# Fitting a nanobody to a Shewanella Fis family regulator

How can one small binding surface satisfy charged side chains, oily rings and a stretch of backbone all at once? That is the problem posed by this site on a Fis family transcriptional regulator from Shewanella. Its helices and strands mix groups that are costly to pull out of water with others that benefit from being covered.

The target sequence is: MKKSDKKRDNQIRQQLTLVCDLLMSECEGFQWLTHSVNYTAFPKSLKVICVFSNEAQITKVKLAKQDAFIVQMISHYLQAVSVEITAGQIVLDSEAACDSQHEGNWAKRLT

The starting nanobody is: QVQLVETGGGLVQPGGSLRLSCAASGFTFTGYSMGWARQVPGKGLEWVSYIYYDGDTLYQSSVKGRFTISRDNAKSTVYLQMNSLKPEDTAVYYCARLREYSRAFYGVGAADYWGQGTQVTVSS

Co-folded model of the target and the binder:
Amino acid sequence: MKKSDKKRDNQIRQQLTLVCDLLMSECEGFQWLTHSVNYTAFPKSLKVICVFSNEAQITKVKLAKQDAFIVQMISHYLQAVSVEITAGQIVLDSEAACDSQHEGNWAKRLT
Amino acid sequence: QVQLVETGGGLVQPGGSLRLSCAASGFTFTGYSMGWARQVPGKGLEWVSYIYYDGDTLYQSSVKGRFTISRDNAKSTVYLQMNSLKPEDTAVYYCARLREYSRAFYGVGAADYWGQGTQVTVSS
Repeated sequence: MKKSDKKRDNQIRQQLTLVCDLLMSECEGFQWLTHSVNYTAFPKSLKVICVFSNEAQITKVKLAKQDAFIVQMISHYLQAVSVEITAGQIVLDSEAACDSQHEGNWAKRLT
Repeated sequence: QVQLVETGGGLVQPGGSLRLSCAASGFTFTGYSMGWARQVPGKGLEWVSYIYYDGDTLYQSSVKGRFTISRDNAKSTVYLQMNSLKPEDTAVYYCARLREYSRAFYGVGAADYWGQGTQVTVSS
């Protein structure tokens, strides 16, 4: 990883930690988040995965229009470090889906 | 079997210092990001600090500048040096392993293994 990529990744980590704290307080069923990125194709390769307990909670989030809130907050925080992200780069996922499809192995699911 | 064992808690006066240790076993320590969280009396579990697999660190704002997280990969151990302790730091401190071997994870829900905790009490 290049020195400039490491600095960019640290900036993303800092902002996404703040996003995680916000979503824990504002979104029922939210558990944790992660990101993945290929810096040779940045920023379009950046993907933020927000993980909920189960699929029913994701359905509730979408019915309450909280998915738009999540996109808005991630976009807002990443903009502070000059990182652009669009709704198509933000994914809502669940522990239950990972359990059923990948036996709970997030490393496999996120590759 | 994954184990995380915290030591180093105790009673200290305000302004004092403690060093917590977390001995890890049962997994390839160098590949995992680690962290400390705390359970404050009457409140939920909150993250204190992360140390990533590559050695980078992140701190909750209330402890930044006072607490230092570190790791010794040769000893499979994570440390938390706590200086300038305040009564508000009184909590059970837990060591945690984050789920992802090489990926950035955030939030207490991202931990897949926890230690049993060590009590830190800051009181005059």

All structures and changes in binding described here come from computer predictions, not laboratory measurements. Residues are numbered sequentially along each chain, with no antibody numbering scheme, and edits are always to the binder.

At the start, the binder's CDR2 loop faces the target helix bearing Lys6, Asn10 and Arg13. Its CDR3 loop lies along the target strand from Trp32 to His35.

## 1. What does F105Y/Y106N do to the CDR3 rings?

F105Y/Y106N is expected to reduce affinity sharply. Binder Phe105 originally rests on target Trp32 and Thr34, while binder Tyr106 sits between helix and strand, touching target Arg13, Leu16, Thr17, Cys20, Leu33 and Thr34. The edited nanobody cannot be placed reliably. Losing the well-surrounded tyrosine is a plausible cause, though this design cannot separate the edits.

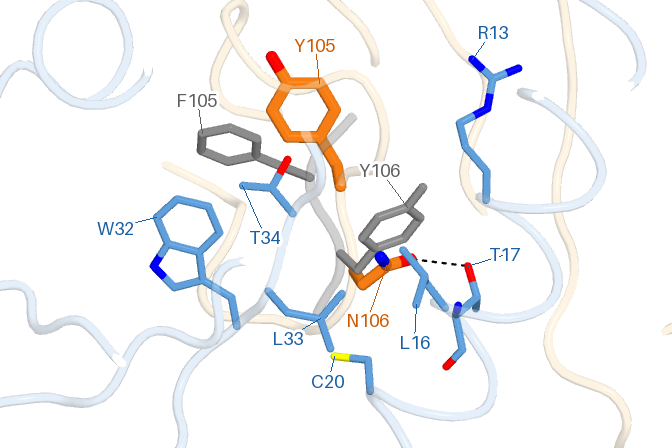
F105Y/Y106N near target Arg13, Leu16, Trp32 and Thr34, with old side chains gray, new ones orange and target residues blue. In every panel, a dashed line is a polar contact in that particular model; some don't hold up in repeat predictions, and the text doesn't count them.

## 2. How does a larger ring fare in Y106W?

With Y106W, predicted affinity decreases steeply. Binder Tyr106 hydrogen-bonds to target His35 and pairs its backbone with that of target Leu33, whereas the tryptophan version has no dependable binding geometry. Tryptophan is bulkier and lacks the hydroxyl, so aromatic character alone seems insufficient here.

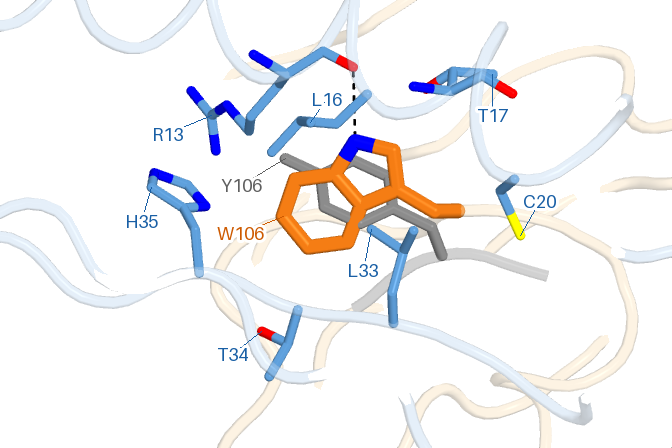
Y106W among target Leu16, Cys20, Leu33 and His35.

## 3. What comes of branching a side chain with A110V?

A110V is expected to reduce affinity. The methyl group of Ala110, in the binder's CDR3, lies against target Trp32. Valine offers more nonpolar surface, but the resulting complex is too uncertain to read. There may be little room for its branches.

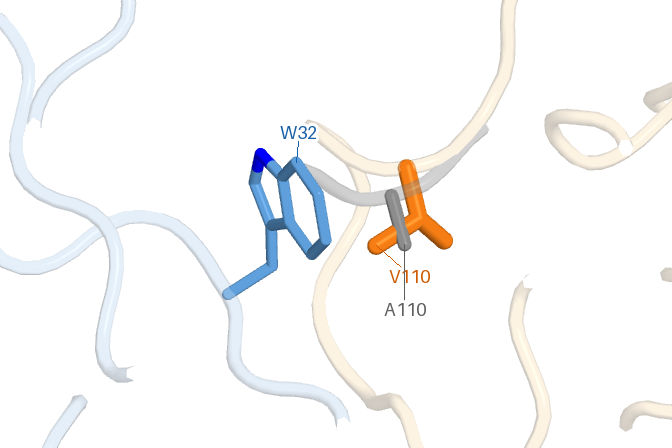
A110V beside target Trp32.

## 4. What about the longer branch of A110I?

Predicted affinity decreases with A110I too. Isoleucine still touches target Trp32, but binder Arg99 loses its contact with that ring. Binder Asp56 also gives up its hydrogen bond to target Asn10, and binder Tyr106 no longer meets target Thr17. The extra bulk appears to unsettle the wider interface.

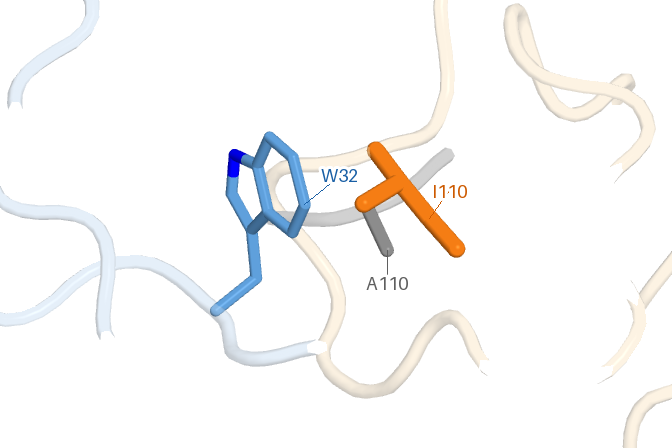
A110I next to target Trp32.

## 5. Can arginine stand in for tyrosine in Y106R?

Y106R brings a large decrease in predicted affinity. The tyrosine's fit between helix and strand gives way to a complex with no trustworthy arrangement. A flexible, positive side chain is probably a poor match for a spot lined by target Leu16 and Leu33 and bordered by target Arg13.

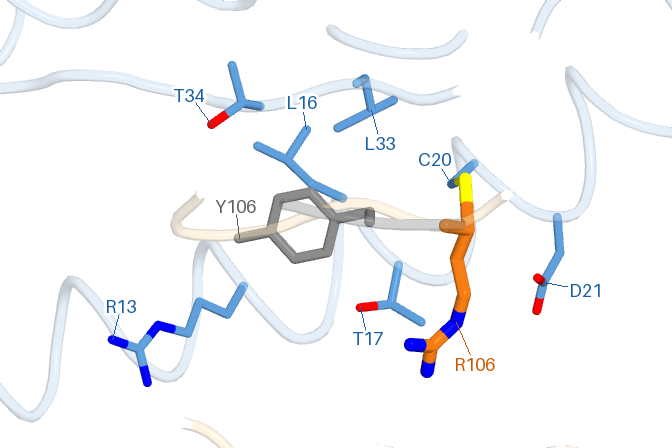
Y106R with target Arg13, Leu16, Asp21 and Leu33.

## 6. What happens when D54Y trades charge for a ring?

D54Y is expected to reduce affinity. In CDR2, binder Asp54 only grazes target Lys6 and Arg13, and the tyrosine merely brushes target Gln14. The nanobody shifts, and its Asp56 loses both the salt bridge to target Lys6 and the hydrogen bond to target Asn10. Even a loosely placed negative charge may help orient this loop.

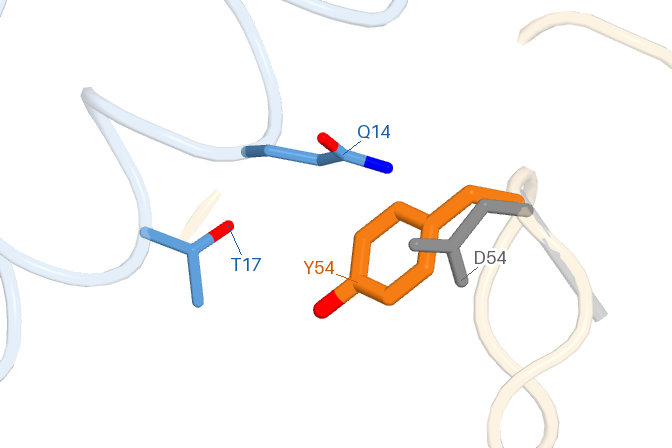
D54Y near target Gln14 and Thr17, with the old binder superimposed on the new pose.

## 7. How do the longer side chains of D54E/A104L fare?

Predicted affinity decreases with D54E/A104L. Binder Glu54 forms a salt bridge with target Arg13, and binder Leu104 keeps alanine's backbone hydrogen bond to target Thr34 while reaching target His35. Against these gains, binder Asp56 loses its hydrogen bond to target Asn10. The contacts do not clearly explain the result.

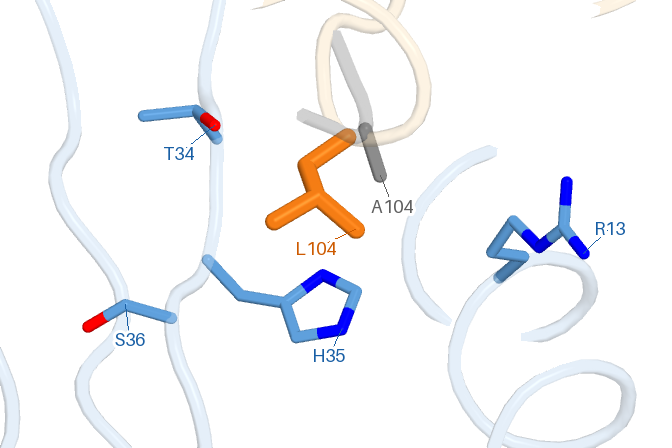
A104L alongside target Arg13, Thr34, His35 and Ser36.

## 8. What does G107D do by adding a side chain?

G107D is expected to reduce affinity greatly. Gly107, in the binder's CDR3, makes only glancing contact with target Cys20, and the aspartate version finds no convincing placement. This position may need glycine's small size or backbone freedom, or it may tolerate charge poorly.

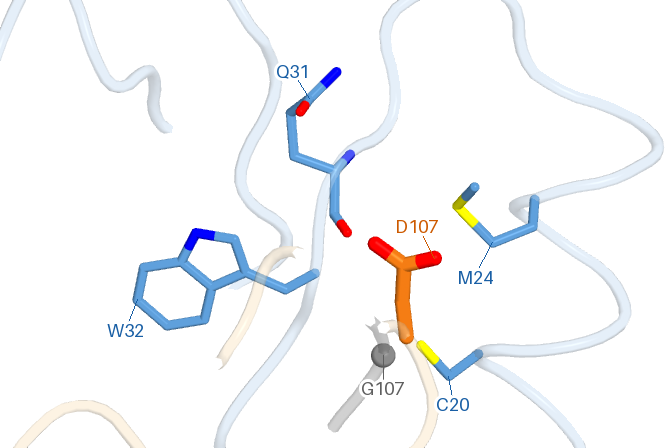
G107D near target Cys20, Met24, Gln31 and Trp32.

## 9. Does a polar group suit the site in A110N?

A110N lowers predicted affinity. Alanine's contact with target Trp32 is replaced by an uncertain binding arrangement. Asparagine differs chemically from valine and isoleucine, but all exceed alanine in size, which suggests that bulk is the shared problem. The starting nanobody remains the best design so far.

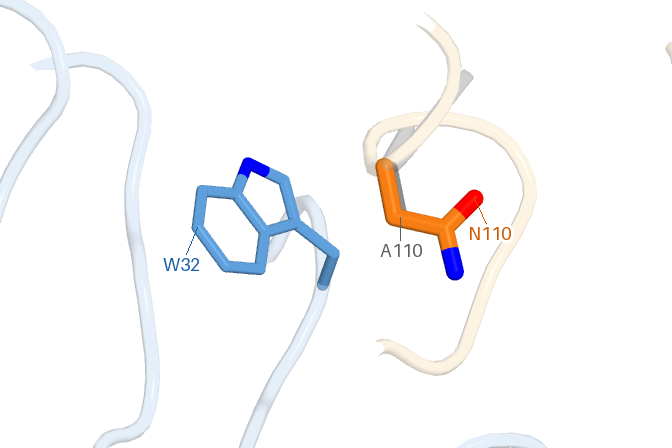
A110N with target Trp32.

## 10. What follows when D56Y/A104P edits both loops?

D56Y/A104P is expected to enhance affinity. Binder Asp56 had salt bridges to target Lys6 and Arg13; the tyrosine instead lies against target Asn10 and Arg13 and hydrogen-bonds to the Asn10 backbone. Binder Pro104 retains the backbone bond to target Thr34 and adds packing against target Arg13 and His35.

Elsewhere, binder Arg103 gains hydrogen bonds to target Thr34 and the His35 backbone. Binder Asp54 now forms salt bridges with target Lys6 and Arg13, though it also sits near the like charge of target Asp9.

Proline may stiffen CDR3, and aromatic rings often pair well with arginine, but neither edit can be credited alone. Both carry forward in the best design so far.

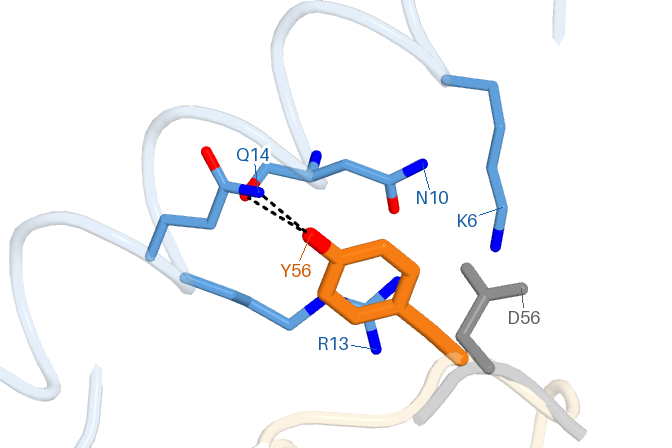
D56Y among target Lys6, Asn10, Arg13 and Gln14.

## 11. What if Y52I/L58F moves a ring along CDR2?

Predicted affinity decreases sharply with Y52I/L58F. Binder Tyr52 lightly touches target Arg13 and Thr17, and isoleucine only skims Arg13. Binder Phe58 meets target Arg13, Gln14 and Thr17, as leucine did. Binder Tyr50 gains a hydrogen bond to target Thr17, but binder Arg103 loses its bonds to the target strand. That loss may contribute, and either edit could be responsible.

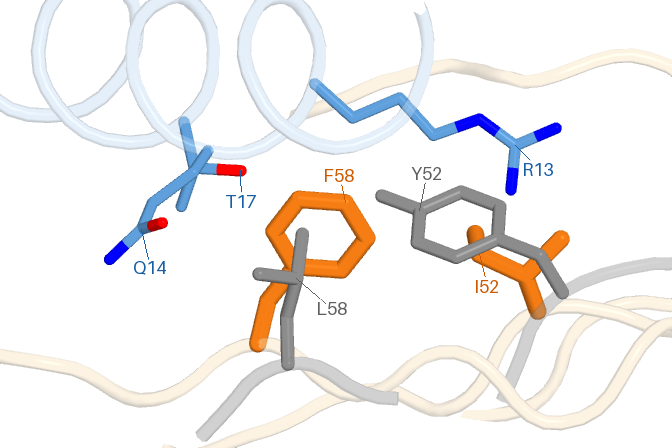
Y52I/L58F beside target Arg13, Gln14 and Thr17.

## 12. How does the nonpolar swap D54L play out?

D54L is expected to reduce affinity substantially. Binder Asp54's salt bridges to target Lys6 and Arg13 vanish, and leucine finds no lasting partner. Binder Tyr56 lets go of target Asn10, and binder Leu58 of target Gln14, although binder Gly109 gains a backbone bond to target Gln31. Aspartate's attraction to the positive residues apparently outweighs any repulsion from target Asp9.

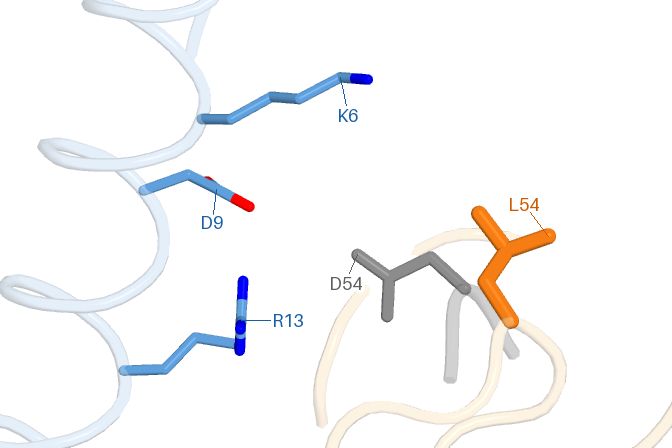
D54L near target Lys6, Asp9 and Arg13.

## 13. What does a more hydrophobic CDR3 bring in E100I/A110W?

E100I/A110W causes a large drop in predicted affinity. Binder Glu100 rests against target Trp106 and Ala107 and hydrogen-bonds to the latter's backbone. Isoleucine touches target Trp32 and Trp106 but lacks that bond, while binder Trp110 covers target Gln31 as well as Trp32. CDR2 also loses contacts, including the salt bridge to target Lys6, suggesting that the new packing compromises the overall fit.

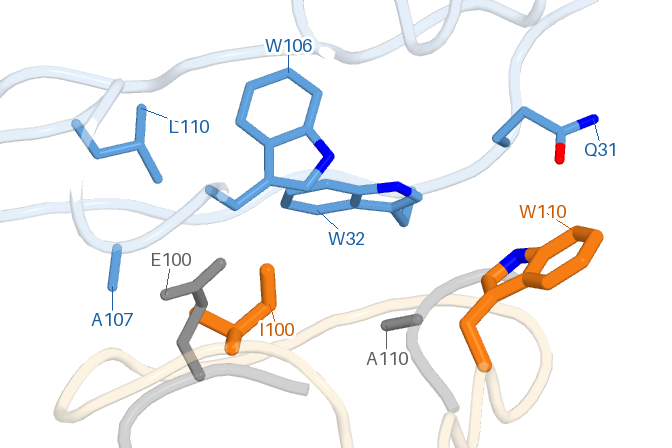
E100I/A110W with target Gln31, Trp32, Trp106 and Ala107.

## 14. What is the effect of an aromatic ring in A110Y?

A110Y is expected to reduce affinity. The tyrosine meets target Trp106 in place of alanine's partner, target Trp32. Meanwhile, binder Tyr56 loses its bond to the target Asn10 backbone, and binder Leu58 parts from target Arg13. Again, a larger residue here seems to disturb distant contacts.

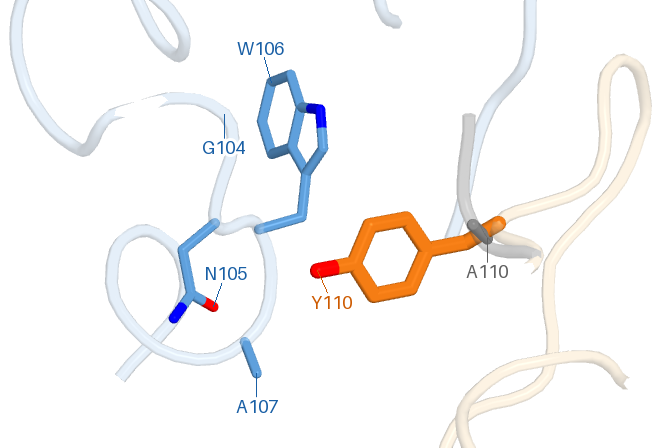
A110Y near target Asn105, Trp106 and Ala107, with the old binder overlaid on the new pose.

## 15. What happens when Y52A/Y106P replaces a tyrosine in each loop?

Predicted affinity decreases greatly with Y52A/Y106P, and no reliable complex emerges. Alanine removes a ring that only brushed the target helix. Proline removes binder Tyr106's extensively packed ring and has no backbone NH to offer a neighbouring strand. That could disrupt the pairing with target Leu33, although the edits' effects are not separated.

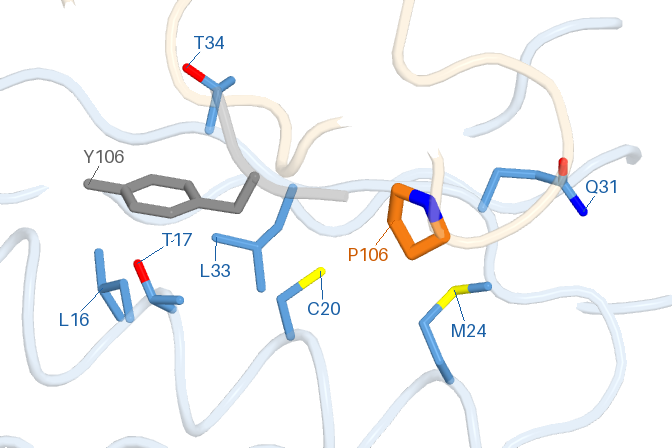
Y106P near target Leu16, Cys20 and Leu33, with the variant superimposed on the earlier design's pose.

## 16. How does the site respond to charge reversal in E100R?

E100R is expected to reduce affinity by a wide margin. Where glutamate touched target Trp106 and bonded to the target Ala107 backbone, arginine leaves the nanobody's position in doubt. Like isoleucine, it cannot mimic glutamate as a hydrogen-bond acceptor, which may be what this spot requires.

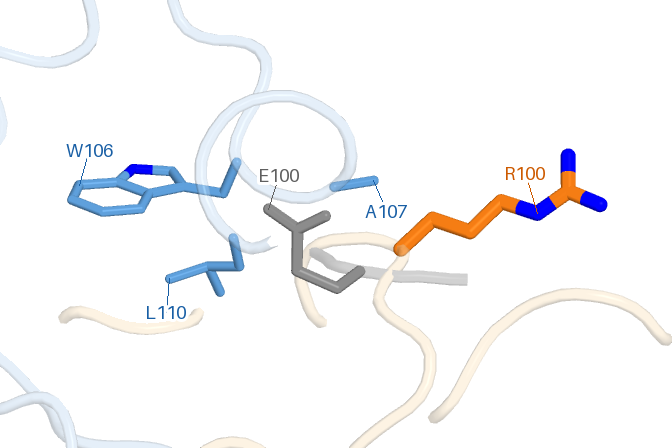
E100R beside target Trp106, Ala107 and Leu110.

## 17. What does Y52W do with a broader ring in CDR2?

With Y52W, predicted affinity increases greatly. Binder Tyr52 only skimmed target Arg13 and Thr17, whereas tryptophan settles against Arg13. Its broad, electron-rich ring suits a positive arginine, which plausibly outweighs the loss of hydrogen bonds from binder Tyr56 and Arg103 to the target backbone. The edit joins D56Y/A104P in the best design so far.

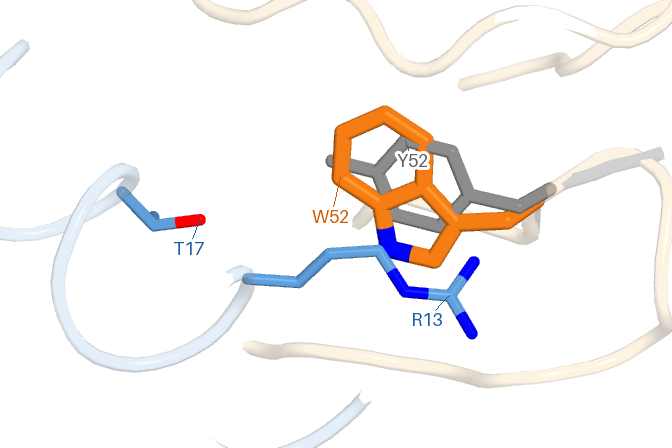
Y52W with target Arg13 and Thr17.

## 18. How does a nearby tryptophan fare in D54W?

D54W is expected to reduce affinity sharply. It removes the carboxylate that paired with target Lys6 and Arg13, and the modelled complex becomes unreliable. As with tyrosine and leucine at this position, a bulky neutral group seems unable to replace the compact negative one.

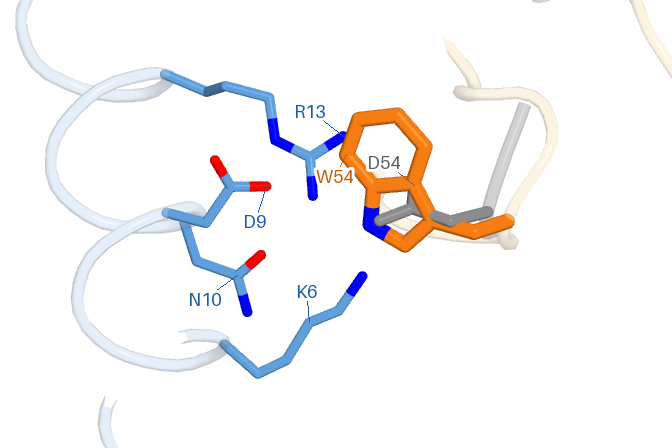
D54W near target Lys6, Asp9, Asn10 and Arg13, with the variant overlaid on the earlier design's pose.

## What this target wants from a binder

The best design overall carries Y52W/D56Y/A104P. Its predicted affinity is far higher than the starting nanobody's, and its interface is modelled with confidence.

Its sequence is: QVQLVETGGGLVQPGGSLRLSCAASGFTFTGYSMGWARQVPGKGLEWVSYIWYDGYTLYQSSVKGRFTISRDNAKSTVYLQMNSLKPEDTAVYYCARLREYSRPFYGVGAADYWGQGTQVTVSS

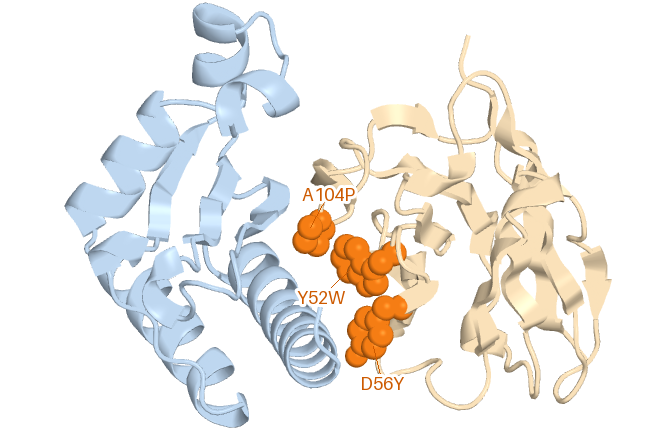
The final complex, with the target pale blue, the binder pale orange and side chains that differ from the start as orange spheres.

The predictions favor surrounding target Arg13, which binder Trp52, Tyr56, Leu58, Pro104 and Tyr106 all touch. A broad aromatic at binder position 52 has the clearest support, while tyrosine at 56 and proline at 104 are supported only as a pair. Binder Asp54 supplies the complementary charge for target Lys6 and Arg13.

Along the strand, they favor tyrosine at binder position 106, where it combines packing with hydrogen bonds to target Leu33 and His35. Binder Phe105, Arg99 and the small Ala110 cover target Trp32, and Arg99 also pairs with target Glu95. Binder Glu100 bonds to the target Ala107 backbone, and the binder's framework Trp47, never edited, meets target Thr17 and Asp21.

The predictions argue against replacing the binder's Tyr106, enlarging its Ala110, putting aspartate at 107, making 54 bulky and neutral, or reversing the charge at 100. They favor adding rings where these can lie against target Arg13, while keeping the binder's Asp54, Glu100, Gly107 and Ala110 in place.